# Editing a nanobody against a RidA family protein

The target is a RidA family protein from Dermacoccaceae.

Target sequence: MKATISWWDLADTGQTIDSLRRQLEHDGVTEWSKVSGLRVKIWISDPTTDRWGAVMLWDDYADQADTPPNRAAQLIGSPATMRFTADVELIVEGPGEKGLS

Starting nanobody, numbered sequentially along the chain: QVQLQESGGGLVQAGGSLRLSCAASEHDSSIQAVGWFRQAPGKEREFVAAIDWIEGPTYYADSVKGRFTISRDNAKRTQYLQMSSLKPEDTAVYYCAASRLFLAAVPLAKYNYWGQGTQVTVSS

In silico complex, binder last:
């Protein structure tokens, strides 16, 4: 299993964390739920560095280049500022709240 | 562990063309960028070209822009360097490389995997 971490630096892009969050809330994420070999996608942001990004967990057989168009890449008009993939050594699910709003 | 194998090097006259290939021994879904470096005798290894393996943008050293083209074939786990308008100063050992890291602002991604190199010699 692999973990991929990616982000955009939003400075001078014409996009903000708020604009990207609104896009995510209104443009469905369901296409990502259909991606072969994708186990989870987590969207993340950091207002202190003005960054938007994602964390993804992949099966080893997944083709990360064969995915739906990245909505953030489309809106920003560029590929990610950084993208990194590492091996997943272990996953433990903690007792945190599940399925609750 | 993925192993990289270059091919297509050789001797060519100035103004000529060569196509280098780099094949991966196995699928590795962690690869984010692939590229080419070169090293002339007595010189440091220098960047030539790279491609964002996931999204497709390409990057070139100023010395090769307009003459060299990097491309990929994901199904074959192969990348290519098409070299045209070759000059004697392009003479070097060419190495293919792959990285788990892609950086758009600085194409000096730290490369994790290296081939053994293939010689390109350009005669005047």

All structures and binding effects described here come from computation, not from measurement.

## Trial 1: I54L/L103N

I54L/L103N is predicted to weaken binding. In the starting nanobody, Ile54 in CDR2 rests against the target's Gln64 and Arg83, and Leu103 in CDR3 lies on the target's Met82. The variant cannot be placed confidently on the target. Either the reshaped side chain at 54 or the polar one beside methionine could be responsible.

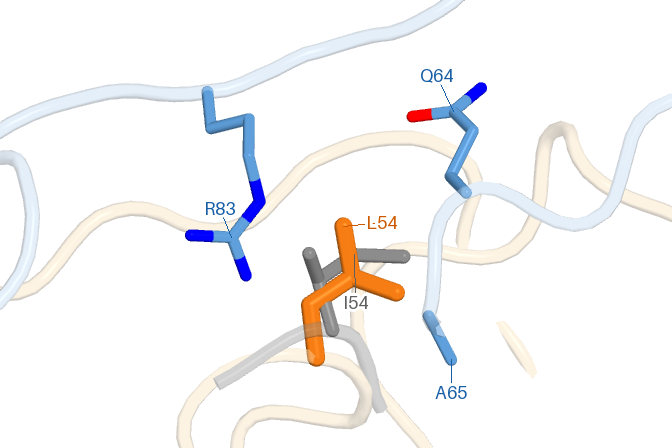
I54L near target Gln64, Ala65 and Arg83, with the old side chain in gray, the new one in orange and target residues in blue. These views use one predicted model apiece and draw its polar contacts as dashes; the discussion ignores those that don't recur across predictions.

## Trial 2: I54S/L101P

Computed binding goes down with I54S/L101P, and no reliable pose emerges. Serine removes most of the binder's nonpolar bulk at 54. Proline replaces CDR3's Leu101, which covers the target's Met82 and Phe84, and it also restricts the backbone. Both are plausible costs, but this pair cannot separate them.

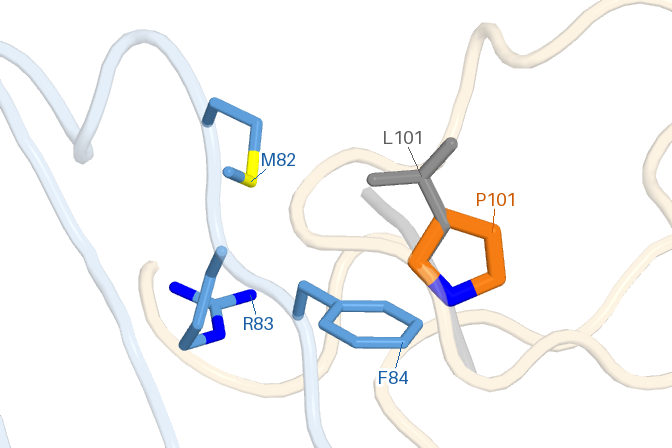
L101P laid onto the earlier design's pose, with target Met82, Arg83 and Phe84.

## Trial 3: D52F

On its own, D52F is expected to reduce affinity. The binder's Asp52, in CDR2, forms a salt bridge with the target's Arg83. Phenylalanine is bulky and uncharged, so losing that pairing is a likely explanation, although the variant's position on the target is uncertain.

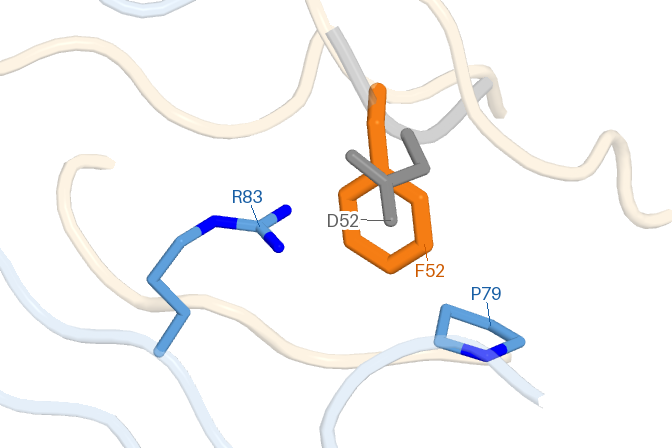
D52F laid onto the earlier design's pose, beside target Pro79 and Arg83.

## Trial 4: D52E/L101G

D52E/L101G lowers computed binding and leaves no trustworthy pose. Glutamate keeps the charge facing the target's Arg83 but reaches farther, while glycine strips away the binder side chain covering Met82 and Phe84. Keeping the charge is not enough in this pair, though glutamate alone remains untested.

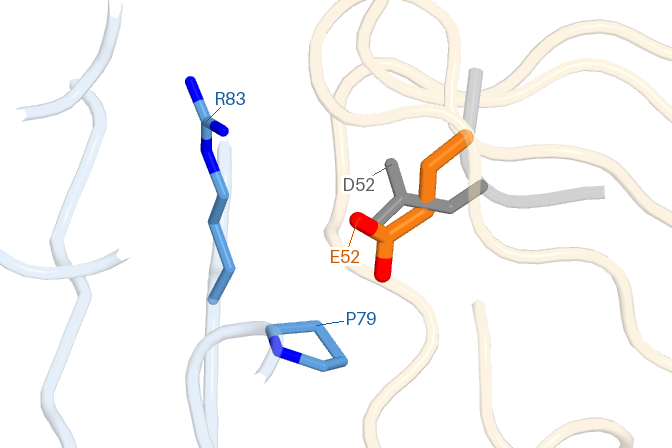
D52E next to target Pro79 and Arg83.

## Trial 5: S29N

S29N is predicted to strengthen binding. The binder's Ser29, in CDR1, hydrogen bonds to the backbone of the target's Asp60. Asn29 instead bonds to the backbones of Asp59 and Ala62, leans on Asp60, and keeps its own backbone bond to Gln64. The longer amide can both donate and accept hydrogen bonds, which probably suits this target loop.

Elsewhere, the binder's Arg100 is no longer close to the target's similarly charged Lys2. The edit is carried forward.

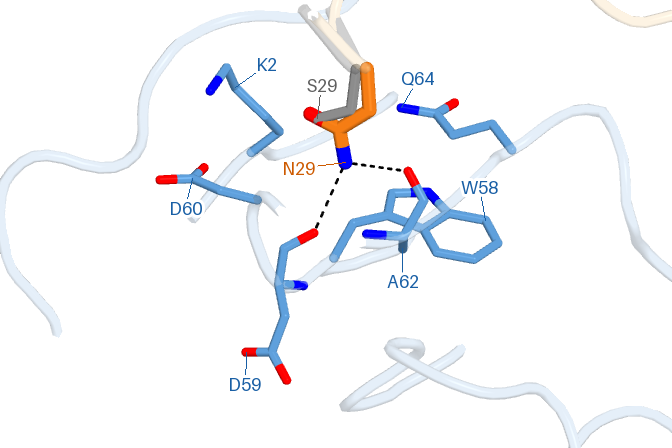
S29N among target Lys2, Trp58, Asp59, Asp60, Ala62 and Gln64.

## Trial 6: D52S

With D52S, computed binding drops sharply relative to the best design so far. Serine is small and polar but cannot form a salt bridge with the target's Arg83, and the modelled complex becomes unreliable. Since both a large and a small neutral replacement do poorly, the binder's negative charge here appears to matter.

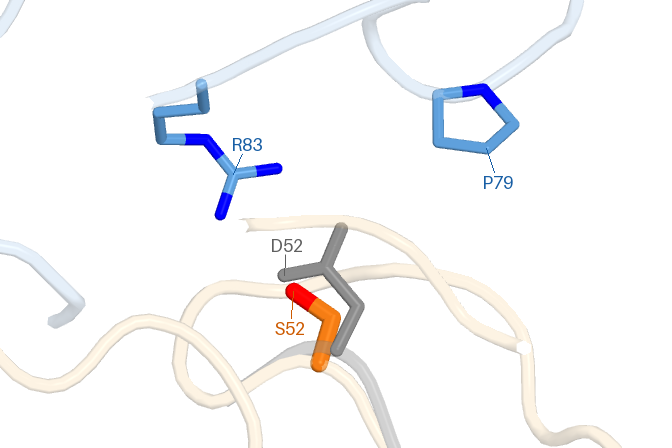
D52S laid onto the earlier design's pose, near target Pro79 and Arg83.

## Trial 7: D28W/E55W

D28W/E55W is expected to reduce affinity greatly. The binder's Asp28 in CDR1 only grazes the target's Lys2, while Glu55 in CDR2 forms a salt bridge with Arg83. The edits replace negative charges near positive target residues with large rings. Lost attraction or crowding could explain the result, but there is no dependable pose to check.

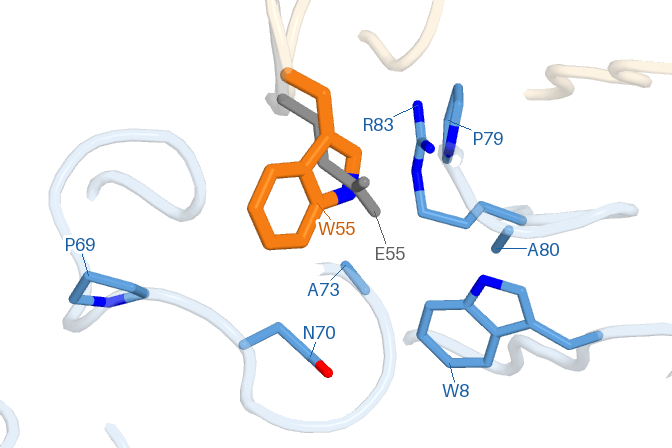
E55W with target Trp8, Pro69, Asn70, Ala73, Pro79, Ala80 and Arg83.

## Trial 8: P57Y

Computed binding goes up with P57Y. The binder's Pro57, in CDR2, touches the target's Pro79, and Tyr57 extends that contact to Ser78. Aromatic rings sit well against proline, so broader coverage of this loop is the likely benefit.

The gain comes even though the binder's Glu55 loses its salt bridge to Arg83 and Arg100 is again near the target's Lys2. Tyr57 joins the best design so far.

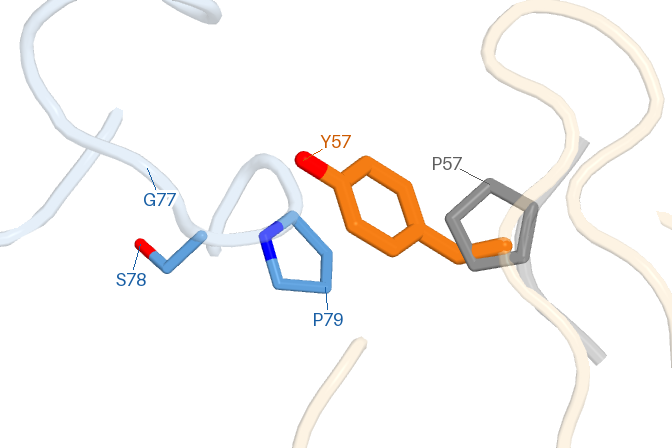
P57Y beside target Gly77, Ser78 and Pro79.

## Trial 9: S30G/V106N

S30G/V106N is expected to enhance affinity. In CDR1, Ser30 sits against the target's Lys2 and Thr85, whereas Gly30 only brushes those residues and Gln64. Position 106 in CDR3 has no lasting target contact before or after.

The binder's Asn29 gains a hydrogen bond to Lys2, and Arg100 now lies against that lysine. Meanwhile, the binder's His27 loses its contact with Tyr61 and its bond to the Ala62 backbone. Glycine may let CDR1 settle differently, though this trial does not isolate it. Both edits are kept.

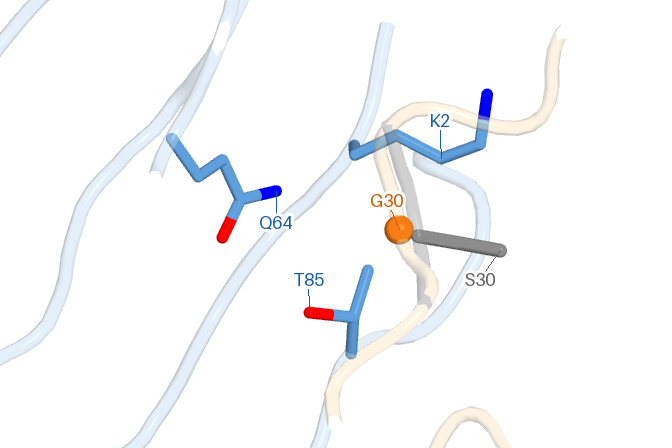
S30G near target Lys2, Gln64 and Thr85.

## Trial 10: I54L/Y57S

Predicted binding is much weaker with I54L/Y57S. The binder's Leu54 reaches the same target residues as Ile54, now Gln64, Ala65 and Arg83. Ser57, however, loses Ser78 and hardly reaches Pro79. The contacts point toward the missing ring, but leucine also appeared in the unfavorable pair of trial 1 and may share the cost.

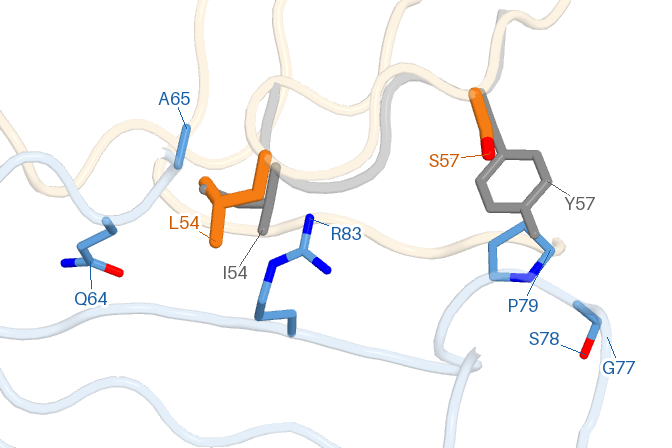
I54L/Y57S with target Gln64, Ala65, Gly77, Ser78, Pro79 and Arg83.

## Trial 11: V34A/Y111V

V34A/Y111V raises computed binding. Neither binder position, 34 in CDR1 or 111 in CDR3, has a persistent target contact with either side chain. A hydrogen bond appears between the binder's framework Asn74 and the target's Asp63. The smaller side chains may shift how the loops sit, but the contacts do not reveal how. The pair is carried forward.

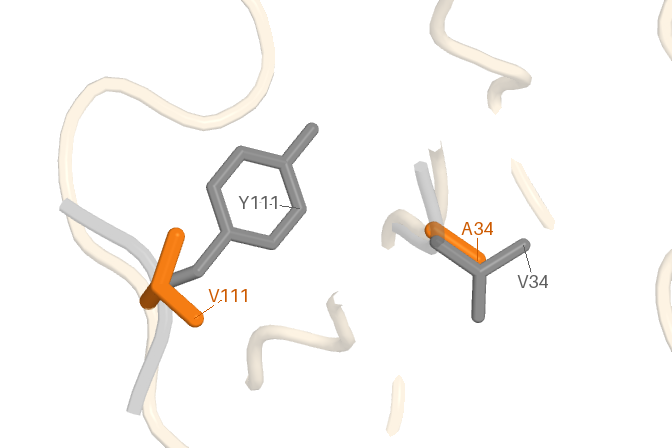
V34A/Y111V, with no target residue close enough to be drawn.

## Trial 12: G30S/Y57P

G30S/Y57P, which restores the starting residues at these positions, is predicted to weaken binding. The binder's Gly30 by now makes a backbone hydrogen bond to the target's Thr85. Ser30 trades this for contact with Lys2 and Thr85, and Pro57 keeps Pro79 but gives up Ser78.

The binder's His27 recovers its earlier contacts. Asn29 shifts from Asp60 toward Ala62 and loses its bond to Lys2, and Arg100 no longer rests on Lys2. This largely reverses the rearrangement of trial 9, consistent with position 30 shaping CDR1, though either edit could account for the decline.

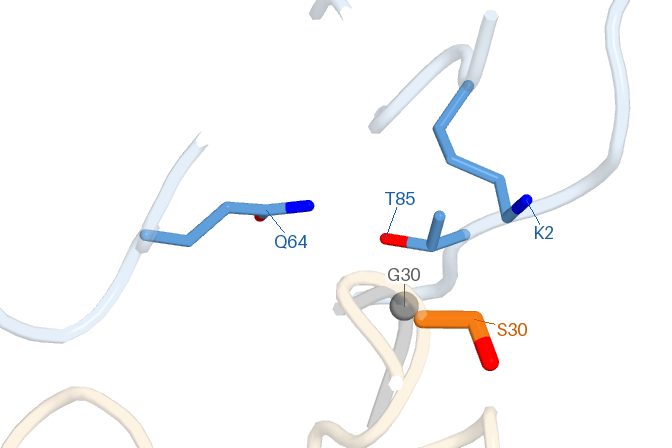
G30S beside target Lys2, Gln64 and Thr85.

## Trial 13: H27F/F102M

Computed binding stays about the same with H27F/F102M. In CDR1, Phe27 settles onto the target's Ala62, which His27 only skims. In CDR3, Met102 loses the contact of Phe102 with the target's Pro79 but keeps the backbone bond to Arg83. The binder's Glu55 also gains a bond to the Ala80 backbone. Gains and losses may cancel, and the pair is not kept.

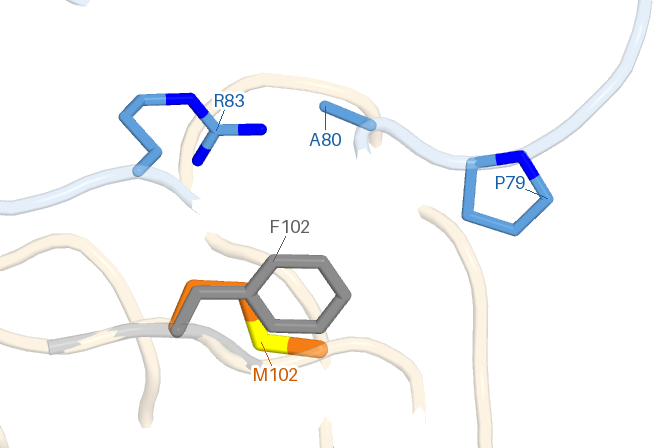
F102M near target Pro79, Ala80 and Arg83.

## Trial 14: I54P

I54P is expected to cause a large loss of affinity. The binder's Pro54 retains the target's Ala65 but lets go of Gln64 and Arg83. The binder's Gln32 also loses contact with Phe84, and Asn74 loses its bond to Asp63.

New contacts from the binder's Trp53 to Ala65, Glu55 to Ala73 and Tyr57 to the Ser78 backbone do not compensate. Proline probably both covers less surface and distorts CDR2.

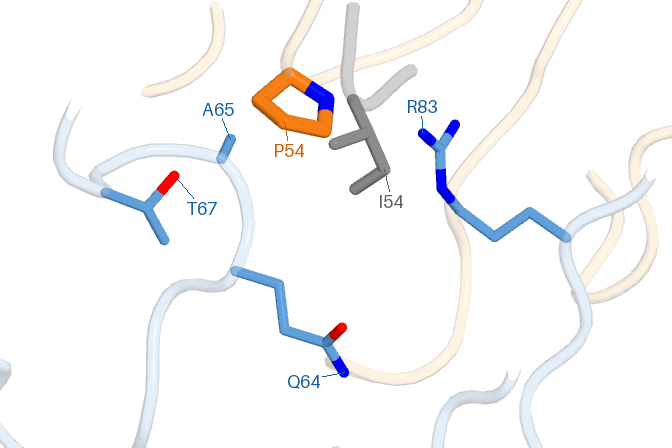
I54P with target Gln64, Ala65, Thr67 and Arg83.

## Trial 15: L103R

L103R leaves predicted affinity essentially unchanged. The binder's Arg103 lies on the target's Met82 just as leucine does, presumably through the nonpolar stem of its side chain. The position therefore seems to tolerate a charged tip. The best design so far keeps Leu103.

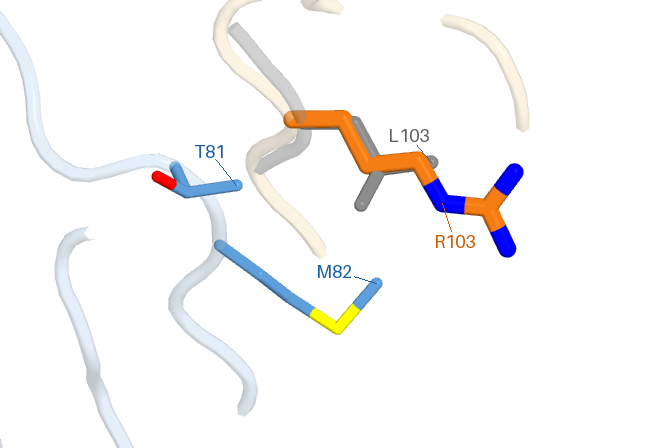
L103R next to target Thr81 and Met82.

## Trial 16: D28S/Y59F

D28S/Y59F makes little difference to computed binding. The binder's Ser28 gives up a faint contact with the target's Lys2, while Phe59 in CDR2 meets Pro79 more fully than tyrosine does.

Elsewhere in the binder, Gln32 gains a backbone bond to Arg83, Tyr57 bonds to the Ser78 backbone, and Arg100 moves from Lys2 onto Thr85. Asn29 loses its Asp60 contact and its bond to Gln64. These exchanges may balance out, and neither edit is adopted.

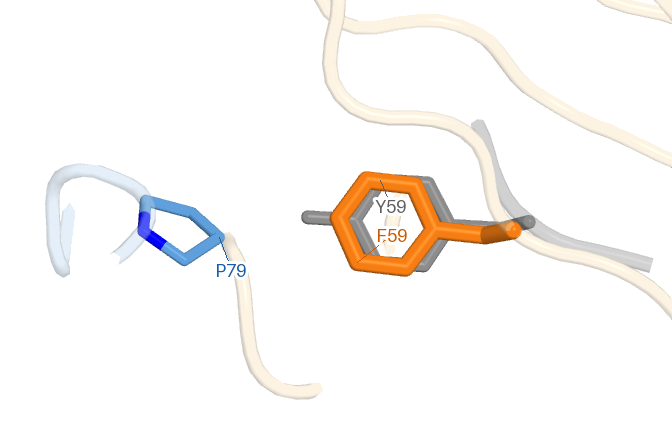
Y59F beside target Pro79.

## Trial 17: I54V

Computed binding goes down with I54V. Valine keeps isoleucine's branching but is a carbon shorter. The binder's Val54 still touches the target's Arg83 but no longer reaches Gln64 or Ala65, suggesting that the extra length is useful. Ile54 stays.

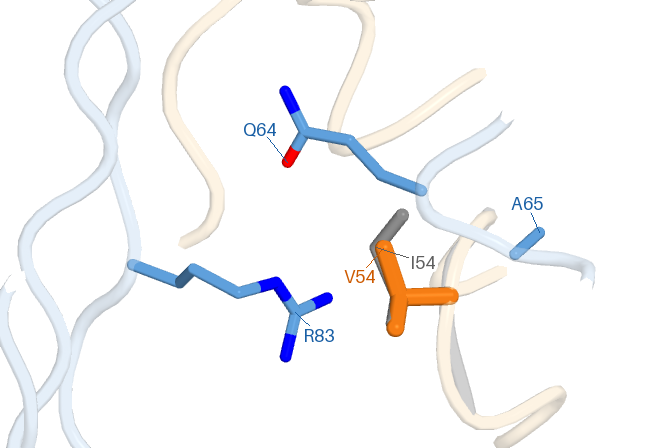
I54V near target Gln64, Ala65 and Arg83.

## The final design and what the target wants

The overall best design comes from trial 11 and carries S29N/S30G/V34A/P57Y/V106N/Y111V. It is predicted to bind far more strongly than the start, and its interface is modelled with confidence.

Final sequence: QVQLQESGGGLVQAGGSLRLSCAASEHDNGIQAAGWFRQAPGKEREFVAAIDWIEGYTYYADSVKGRFTISRDNAKRTQYLQMSSLKPEDTAVYYCAASRLFLAANPLAKVNYWGQGTQVTVSS

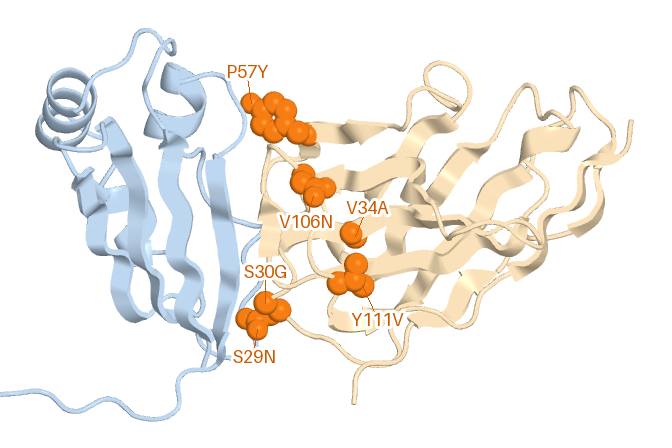
The whole final complex, with the target in pale blue, the binder in pale orange and side chains that differ from the start as orange spheres.

The predictions favor a CDR3 that runs along the target's strand, with the backbones of binder Arg100, Phe102 and Ala104 bonding to those of Thr85, Arg83 and Thr81. Arg100 also pairs with the target's Asp87. Nonpolar Leu101 covers Met82 and Phe84, while position 103 can reach Met82 with either leucine or arginine.

In CDR2, they favor negatively charged Asp52 against the target's Arg83, Ile54 spanning Gln64, Ala65 and Arg83, and an aromatic Tyr57 over Ser78 and Pro79. In CDR1, they favor the amide of Asn29 bonding to the target's Lys2 and the Asp59 to Ala62 loop. Beside it, Gly30 bonds to Thr85, and Gln32 to Gln64 and Thr85. The binder edits at 30, 34, 106 and 111 are supported only in pairs.

The predictions argue most directly against neutral replacements for the binder's Asp52 and against valine or proline at 54. With less certainty, because the edits came in pairs, they also disfavor serine at 57, glycine or proline at 101, and tryptophans at 28 and 55.